A nanobody against a TfoX N-terminal domain

The target is a TfoX N-terminal domain-containing protein from Actinomycetes, and the sequence may be just one domain of it: MRRVSTSRSTVDHLLEQLEPLPVRVRAMFGEYGLYCDERFVGVVCDDVLHLKPTAATEGLAEGSPYPGAKPHRIVGADAVEDPALLQRLVAGTAEALPARRR

The starting design is a 126-residue nanobody (VHH): QVQLVESGGGPVEAGGSLRLSCAASGRTSSIYAMAWFRQAPGKEREFLSVLDWDRDATSIADSVKGRFTMSRDPAKITVYLQMNGLKPEDTAVYYCAADSSFRTSSGYSVEDYDDWGQGTQVTVSS

Computed backbone of the complex, before any changes:
Amino acid sequence: MRRVSTSRSTVDHLLEQLEPLPVRVRAMFGEYGLYCDERFVGVVCDDVLHLKPTAATEGLAEGSPYPGAKPHRIVGADAVEDPALLQRLVAGTAEALPARRR
Amino acid sequence: QVQLVESGGGPVEAGGSLRLSCAASGRTSSIYAMAWFRQAPGKEREFLSVLDWDRDATSIADSVKGRFTMSRDPAKITVYLQMNGLKPEDTAVYYCAADSSFRTSSGYSVEDYDDWGQGTQVTVSS
């Protein structure tokens, strides 16, 4: 099955739900990388946020955001619509990750 | 500033293979994407492939899909272009480019890249 790109409206909604966390997105190839506190925390593929596996994302279902990708933790619609939960997942993931490679 | 050095070009017979390398130095922690372009004489610079560093994901131009493959060395800031089934029309100067800005652009245009290598010549004889 071919991958469908992520809409801008999905990303804008995620960013709104994540305020006031220091998040940014970087787009390439119709998908988005999500960064929090200058750490790469996950990807938005096919309109679904996938976070890196850390202790903060235990309990979320696993899946690959695209063919050949390492497993990620899938953030469902219920979590996206709960800003407090979404922010804990994203910020907690960032806290568990090193800064970008030098 | 990021410095980029391409290597691996040269003469090759049609049907042959070459592997290009591009090593980055300087402020490499600021690199978000690296790409390959080429420029044949009298033509505009043509996008070939791009790698998003953090996602470790690539996109490749349809014109070379199936023949060219981009990859990276995860231990260093180095990317490769494996070129198979080379044709005389692949003759060009091949350029490596790096995007060191946090952009929301496509990654397919020359304007998306801040730093460029000097290029390496690939000459495919018939």

All structures and binding outcomes here rest on computed models of the interface, with nothing measured. Numbering is sequential along each chain, not by an antibody scheme.

The nanobody sits against the target's strand from R24 to M28 and the loop residue F29 that follows it. In CDR2, D52 forms a salt bridge with target R26 and D54 another with target R100, while V50, R55 and S59 gather around target F29. CDR1 reaches the target's C-terminal tail, and CDR3 meets the strand through D99 and F102. Each round makes replacements in the nanobody and is compared with the baseline, the best design up to that point.

Round 1. R55F replaces a CDR2 arginine that hydrogen-bonds to the backbone of target M28 and packs against M28, F29, F40 and V43. Predicted affinity increases. F55 lies among target M28, F29, Y32, G33, V43 and Y66 and keeps the backbone hydrogen bond to Y66. This largely nonpolar hollow probably suits an aromatic ring better than a charged group, even though the bond to M28 and the salt bridge from binder D99 to target R26 are lost. R55F enters the baseline.

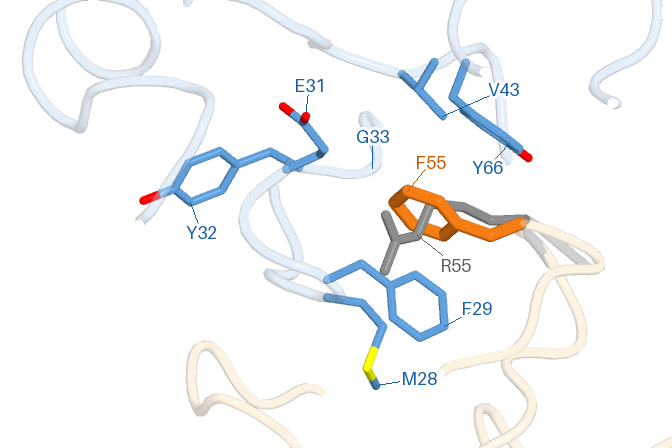
R55F with target M28, F29, E31, Y32, G33, V43 and Y66, showing the old side chain in gray, the new one in orange and the target's residues in blue. Here and below, any dashes link polar atoms that lie close in one sampled model; the text follows the consensus of the predictions, so the two can differ.

Round 2. F102I, in CDR3, removes a ring that lies on target R24, V25, R26 and Y35. Predicted affinity is about the same, so the baseline stays. I102 packs only on target R24, but binder Y32 gains a hydrogen bond to that arginine and the D99 salt bridge returns. Either the ring contributes little or these polar contacts make up for it.

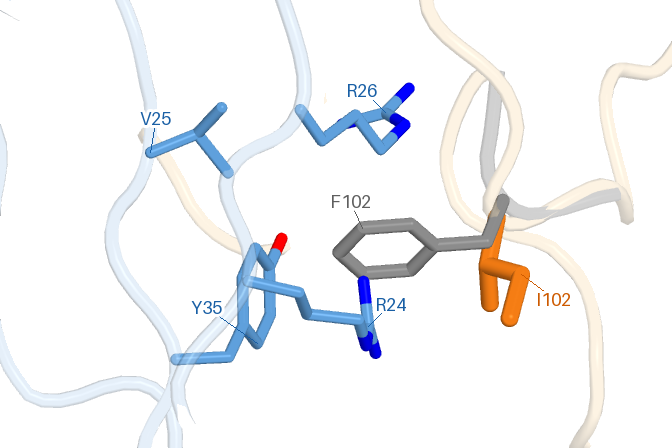
F102I beside target R24, V25, R26 and Y35.

Round 3. I31V/D52L alters a CDR1 residue whose backbone binds target R100, along with the aspartate that pairs with target R26 and packs on M28 and F29. The modelled interaction gets weaker, and the pair is dropped. V31 retains its backbone bond and adds one to target R101. L52 keeps the packing but cannot form the salt bridge, and binder F55 loses touch with target F29. The missing charge is the likelier cause, though the replacements are not separated here.

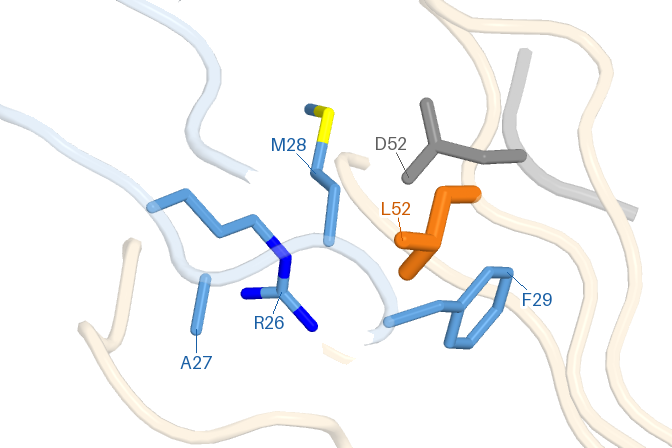
D52L with target R26, A27, M28 and F29.

Round 4. D52E/D54G/F55N changes the core of CDR2: the partner of target R26, the aspartate that binds target Y35 and R100, and the ring in the hollow. This variant is predicted to bind far worse and is discarded. The model finds no reliable placement for it, so there are no new contacts to read. Losing an acid and an aromatic anchor together is a plausible reason.

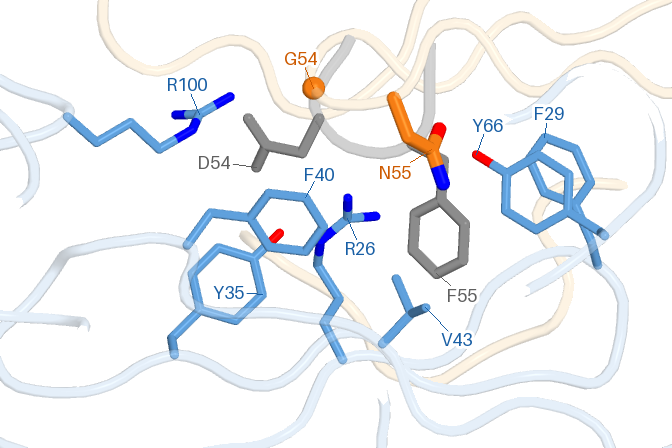
F55N and D54G, with the variant laid onto the earlier design's pose, near target R26, F29, Y35, F40, V43, Y66 and R100.

Round 5. T104S trims a CDR3 threonine that only grazes target V25 and A27. The modelled interaction is essentially unchanged, and T104 stays. S104 packs on target A27 and hydrogen-bonds to its backbone, while binder I31 and I77 pick up contacts with target R101. These additions appear to be worth little.

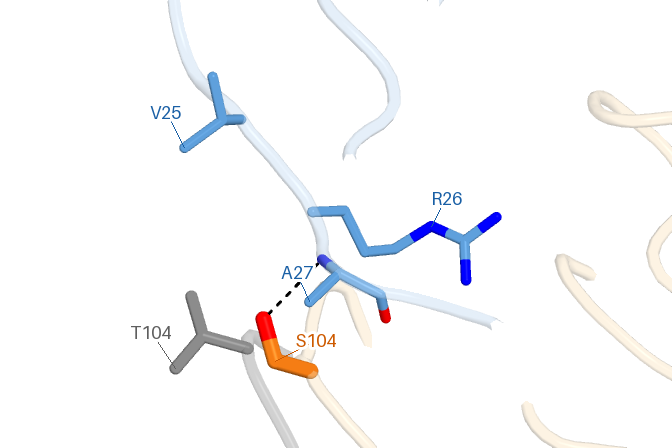
T104S next to target V25, R26 and A27.

Round 6. D52S/D54E replaces both CDR2 aspartates, the partners of target R26 and of target Y35 and R100. Predicted affinity decreases sharply, and neither is kept. S52 touches only target F29. E54 still pairs with target R100 but no longer hydrogen-bonds to Y35, perhaps because it is longer. Binder D99 regains its salt bridge to target R26, which evidently does not cover these losses.

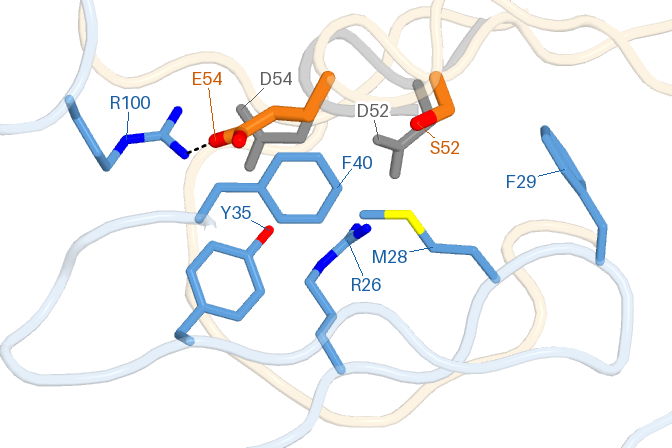
D54E and D52S among target R26, M28, F29, Y35, F40 and R100.

Round 7. S29Q/F102I/Y108T involves a CDR1 serine whose backbone binds target R100, the ring on the target's strand, and a CDR3 tyrosine that brushes target R2 and F29. The variant is predicted to bind about as well as the baseline, which stands. Q29 rests on target R102, I102 on target R24, R26 and Y35, and T108 makes no lasting contact. Binder S101 and R103 add backbone hydrogen bonds to the strand. The three positions seem tolerant in this setting.

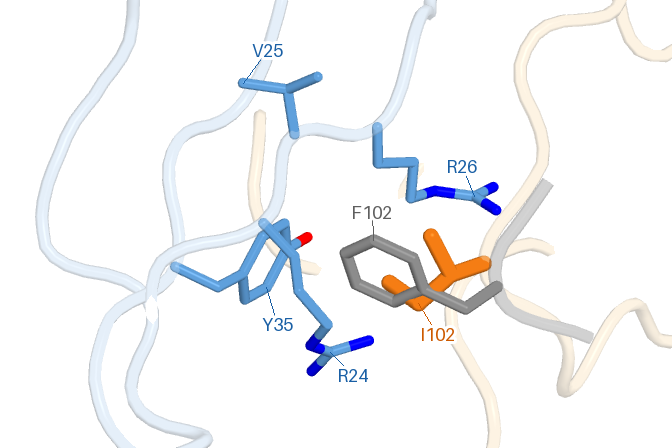
F102I against target R24, V25, R26 and Y35.

Round 8. Y32G/F55L takes out the CDR1 tyrosine that packs on target R26, Y35 and R100, and also the ring in the hollow. The modelled interaction gets much weaker, so both aromatics stay. G32 has hardly any contact. L55 still meets target M28, F29 and Y66 but falls short of target Y32, G33 and V43. Lost packing at either site, or both, could account for the drop.

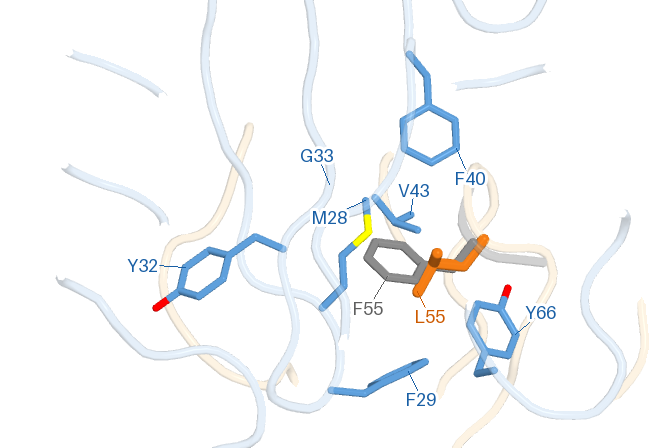
F55L with target M28, F29, Y32, G33, F40, V43 and Y66.

Round 9. D54P/A57L changes the aspartate bound to target Y35 and R100 and an alanine resting on target F29 and Y66. Together they are predicted to weaken binding greatly and are rejected. P54 keeps only a contact with target F40. L57 extends to target M28, while binder F55 loses target F29 and G33. Proline cannot supply the aspartate's polar bonds and may distort the loop, and the leucine may crowd F55.

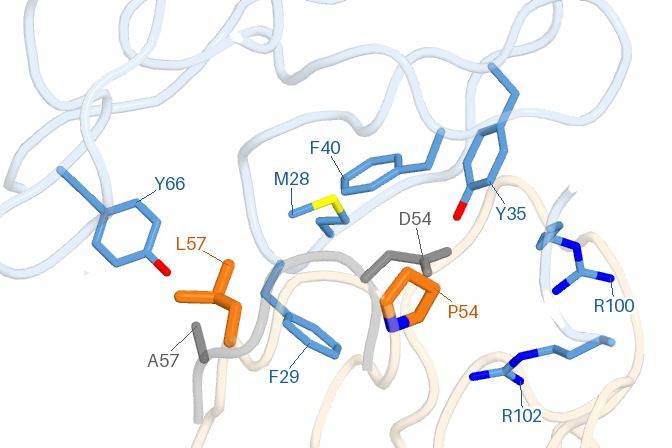
D54P and A57L near target M28, F29, Y35, F40, Y66, R100 and R102.

Round 10. D54L/Y108R replaces the same aspartate and the tyrosine that skims target R2 and F29. Predicted affinity decreases steeply, leaving the baseline in place. No dependable pose emerges. Leucine cannot pair with target R100, and a new arginine may be unwelcome on so basic a surface, but neither idea can be checked against contacts.

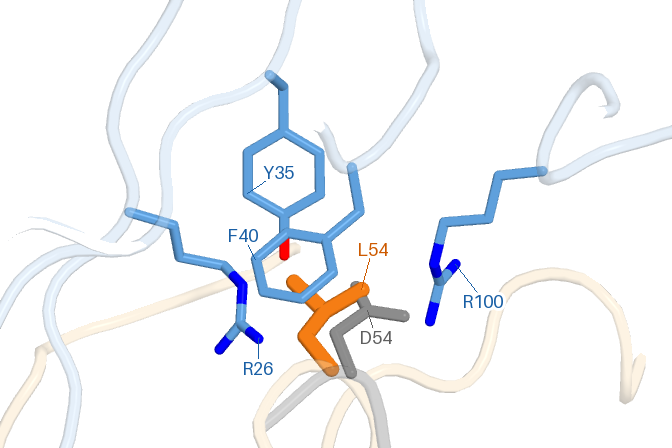
D54L, with the variant laid onto the earlier design's pose, beside target R26, Y35, F40 and R100.

Round 11. D52F acts alone on the aspartate that pairs with target R26 and packs on M28 and F29. The design is predicted to bind much worse, and D52 is retained. F52 still packs on target M28 and F29, but the salt bridge is gone and binder F55 loses target F29 and Y32. As with leucine in round 3, a nonpolar group here seems both to forfeit the charge pair and to disturb the neighbouring ring.

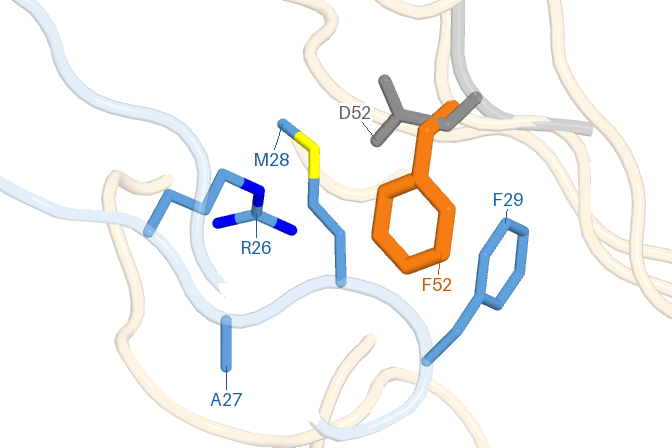
D52F with target R26, A27, M28 and F29.

Round 12. Y32D/F102V/Y108Q removes the aromatics that lie on target R26, Y35 and R100, on the target's strand, and loosely near target R2 and F29, respectively. The modelled interaction gets far weaker, and the set is dropped. D32 forms salt bridges with target R26 and R100, V102 scarcely reaches target R24, and Q108 has no stable contact. Since positions 102 and 108 tolerated other replacements, suspicion falls on position 32, where charge may be a poor substitute for the tyrosine's broad face.

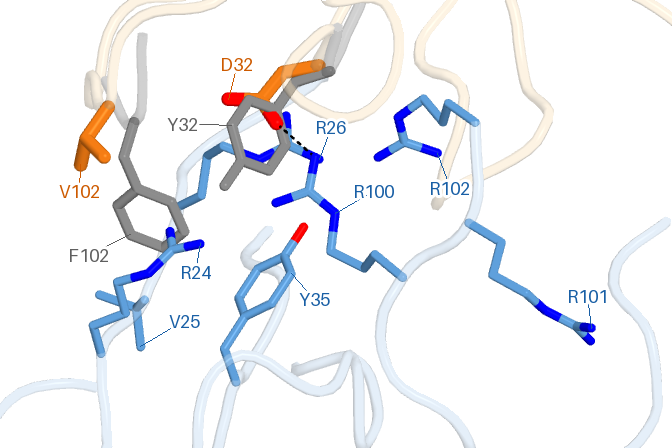
Y32D and F102V with target R24, V25, R26, Y35, R100, R101 and R102.

Round 13. D52E/A57I/F102I lengthens the partner of target R26, enlarges the alanine on target F29 and Y66, and again swaps the ring on the strand. A large decrease in predicted affinity follows, and the baseline holds. E52 keeps the salt bridge, I57 keeps the alanine's contacts, and I102 packs on target R24 and Y35, so the contacts explain little. F102I alone was neutral, which points to extra bulk in CDR2, where F55 again loses target F29.

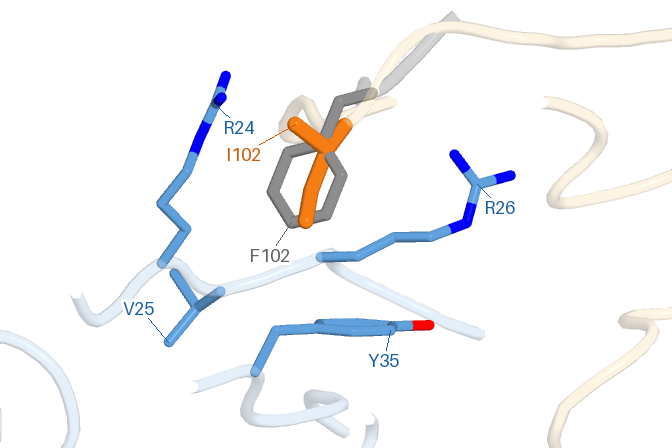
F102I alongside target R24, V25, R26 and Y35.

Round 14. S30G removes a CDR1 side chain that is only marginally in contact with target R100. Predicted affinity hardly moves, and the serine stays. G30 is just as peripheral, and binder D54 stops packing on target R100 while keeping its salt bridge. Little seems to depend on this side chain.

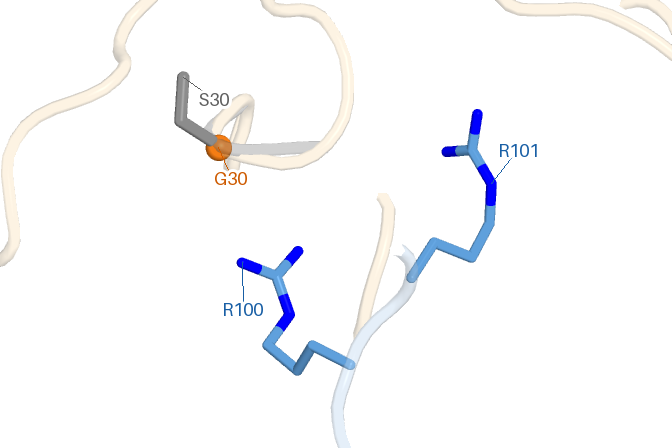
S30G near target R100 and R101.

Round 15. T104D/S106L changes two CDR3 residues with only glancing contacts, the first with target V25 and A27 and the second with target M28. The pair is predicted to strengthen binding and joins the baseline. Both new residues form backbone-to-backbone hydrogen bonds with target A27, and L106 packs on target M28 and F29. Binder R103 also gains a backbone bond to target R26, and the D99 salt bridge returns, though binder Y32 leaves R26. CDR3 probably gains by lying closer along the strand and covering nonpolar surface.

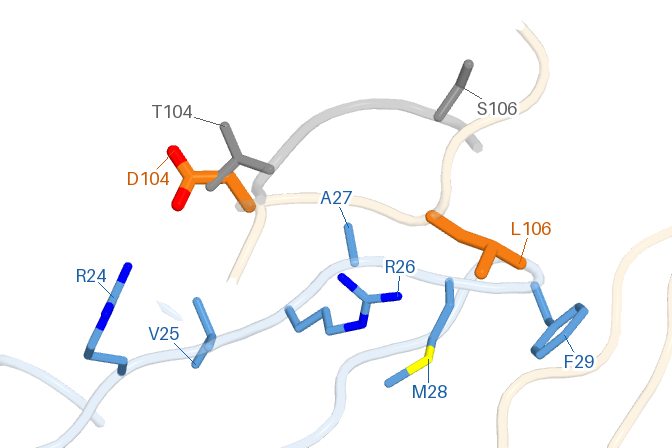
S106L and T104D, with the old binder laid onto the new pose, along target R24, V25, R26, A27, M28 and F29.

Round 16. Y32D/F55I replaces the tyrosine now packed on target Y35 and R100 and the ring that fills the hollow. The result is predicted to bind far worse and is set aside. D32 pairs with target R100 but does not cover Y35. I55 packs on target M28, F29 and F40, giving up E31, Y32, G33, V43 and the packing on Y66. As in round 8, smaller side chains appear to leave these surfaces poorly covered, and their separate costs are unknown.

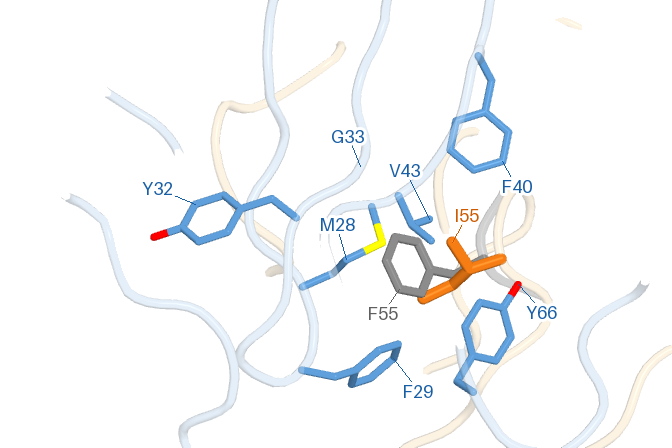
F55I with target M28, F29, Y32, G33, F40, V43 and Y66.

Round 17. D104S replaces the aspartate whose backbone binds that of target A27. The modelled interaction stays level, so D104 remains. S104 makes the same bond, which needs no particular side chain. This suggests that the gain in round 15 owes more to L106 than to the acid.

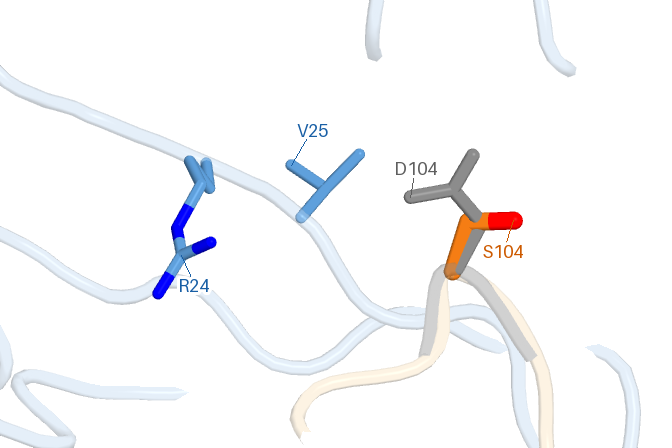
D104S near target R24 and V25.

Round 18. D99Q/F102S/L106F changes the CDR3 salt bridge to target R26, the ring on the strand, and the leucine on target M28 and F29. Predicted affinity increases, and all three are carried forward. F106 spreads over target V4, A27, M28, F29, G30 and Y32, and its backbone now binds that of F29. Q99 hydrogen-bonds to target R26, while S102 and binder Y32 hydrogen-bond to target R24. Binder D104 loses its bond to target A27. The broader packing of F106 is an appealing explanation, but no variant isolates it.

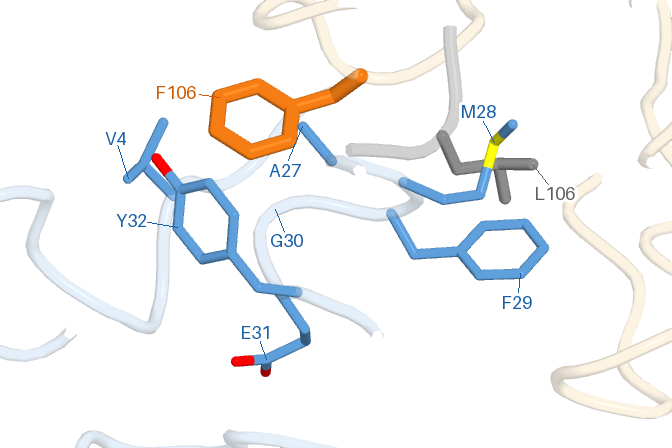
L106F, with the old binder laid onto the new pose, against target V4, A27, M28, F29, G30, E31 and Y32.

The best design overall is that of round 18, which carries R55F/D99Q/F102S/T104D/S106F and is predicted to bind far better than the start: QVQLVESGGGPVEAGGSLRLSCAASGRTSSIYAMAWFRQAPGKEREFLSVLDWDFDATSIADSVKGRFTMSRDPAKITVYLQMNGLKPEDTAVYYCAAQSSSRDSFGYSVEDYDDWGQGTQVTVSS

Its interface is modelled with confidence. It also includes salt bridges from binder D104 to target R8 and from binder D54 to target R26, and a hydrogen bond from framework D62 to the backbone of target M1.

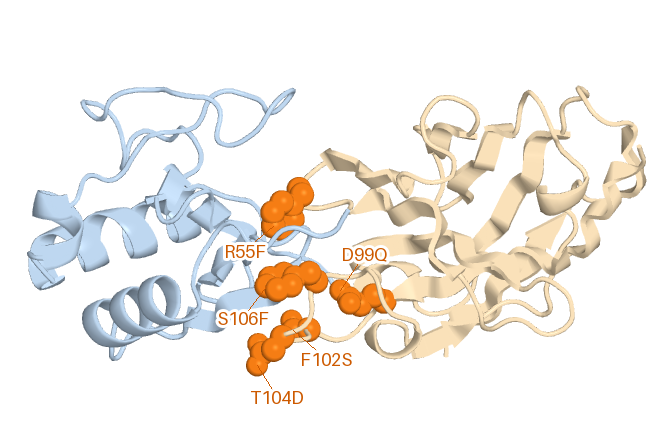
The whole final complex, with the target pale blue, the binder pale orange and the side chains that differ from the start as orange spheres.

For this target, the predictions favor aromatic packing around its M28 and F29, flanked by short acids facing its arginines. Phenylalanine at binder position 55 fills the hollow that runs to target V43 and Y66, and is the only gain traced to a single replacement. A large nonpolar residue at binder 106, phenylalanine in the best design, covers the same target residues M28 and F29 from CDR3. Aspartate is favored at binder 52 for target R26, and at binder 54 for target Y35 and R100. Tyrosine is favored at binder 32, across target R26, Y35 and R100. The evidence for positions 32, 54 and 106 comes only from combined replacements.

The predictions also favor a CDR3 that follows the target's strand with backbone hydrogen bonds, and they allow some freedom at binder 29, 30, 99, 102, 104 and 108. They argue against bulk or loss of charge at 52, giving up the aspartate at 54, and non-aromatic residues at 32 or 55. Larger side chains at 57 appear only in variants predicted to bind much worse. Extra salt bridges to the target's arginines do not rescue designs that lose the aromatic packing.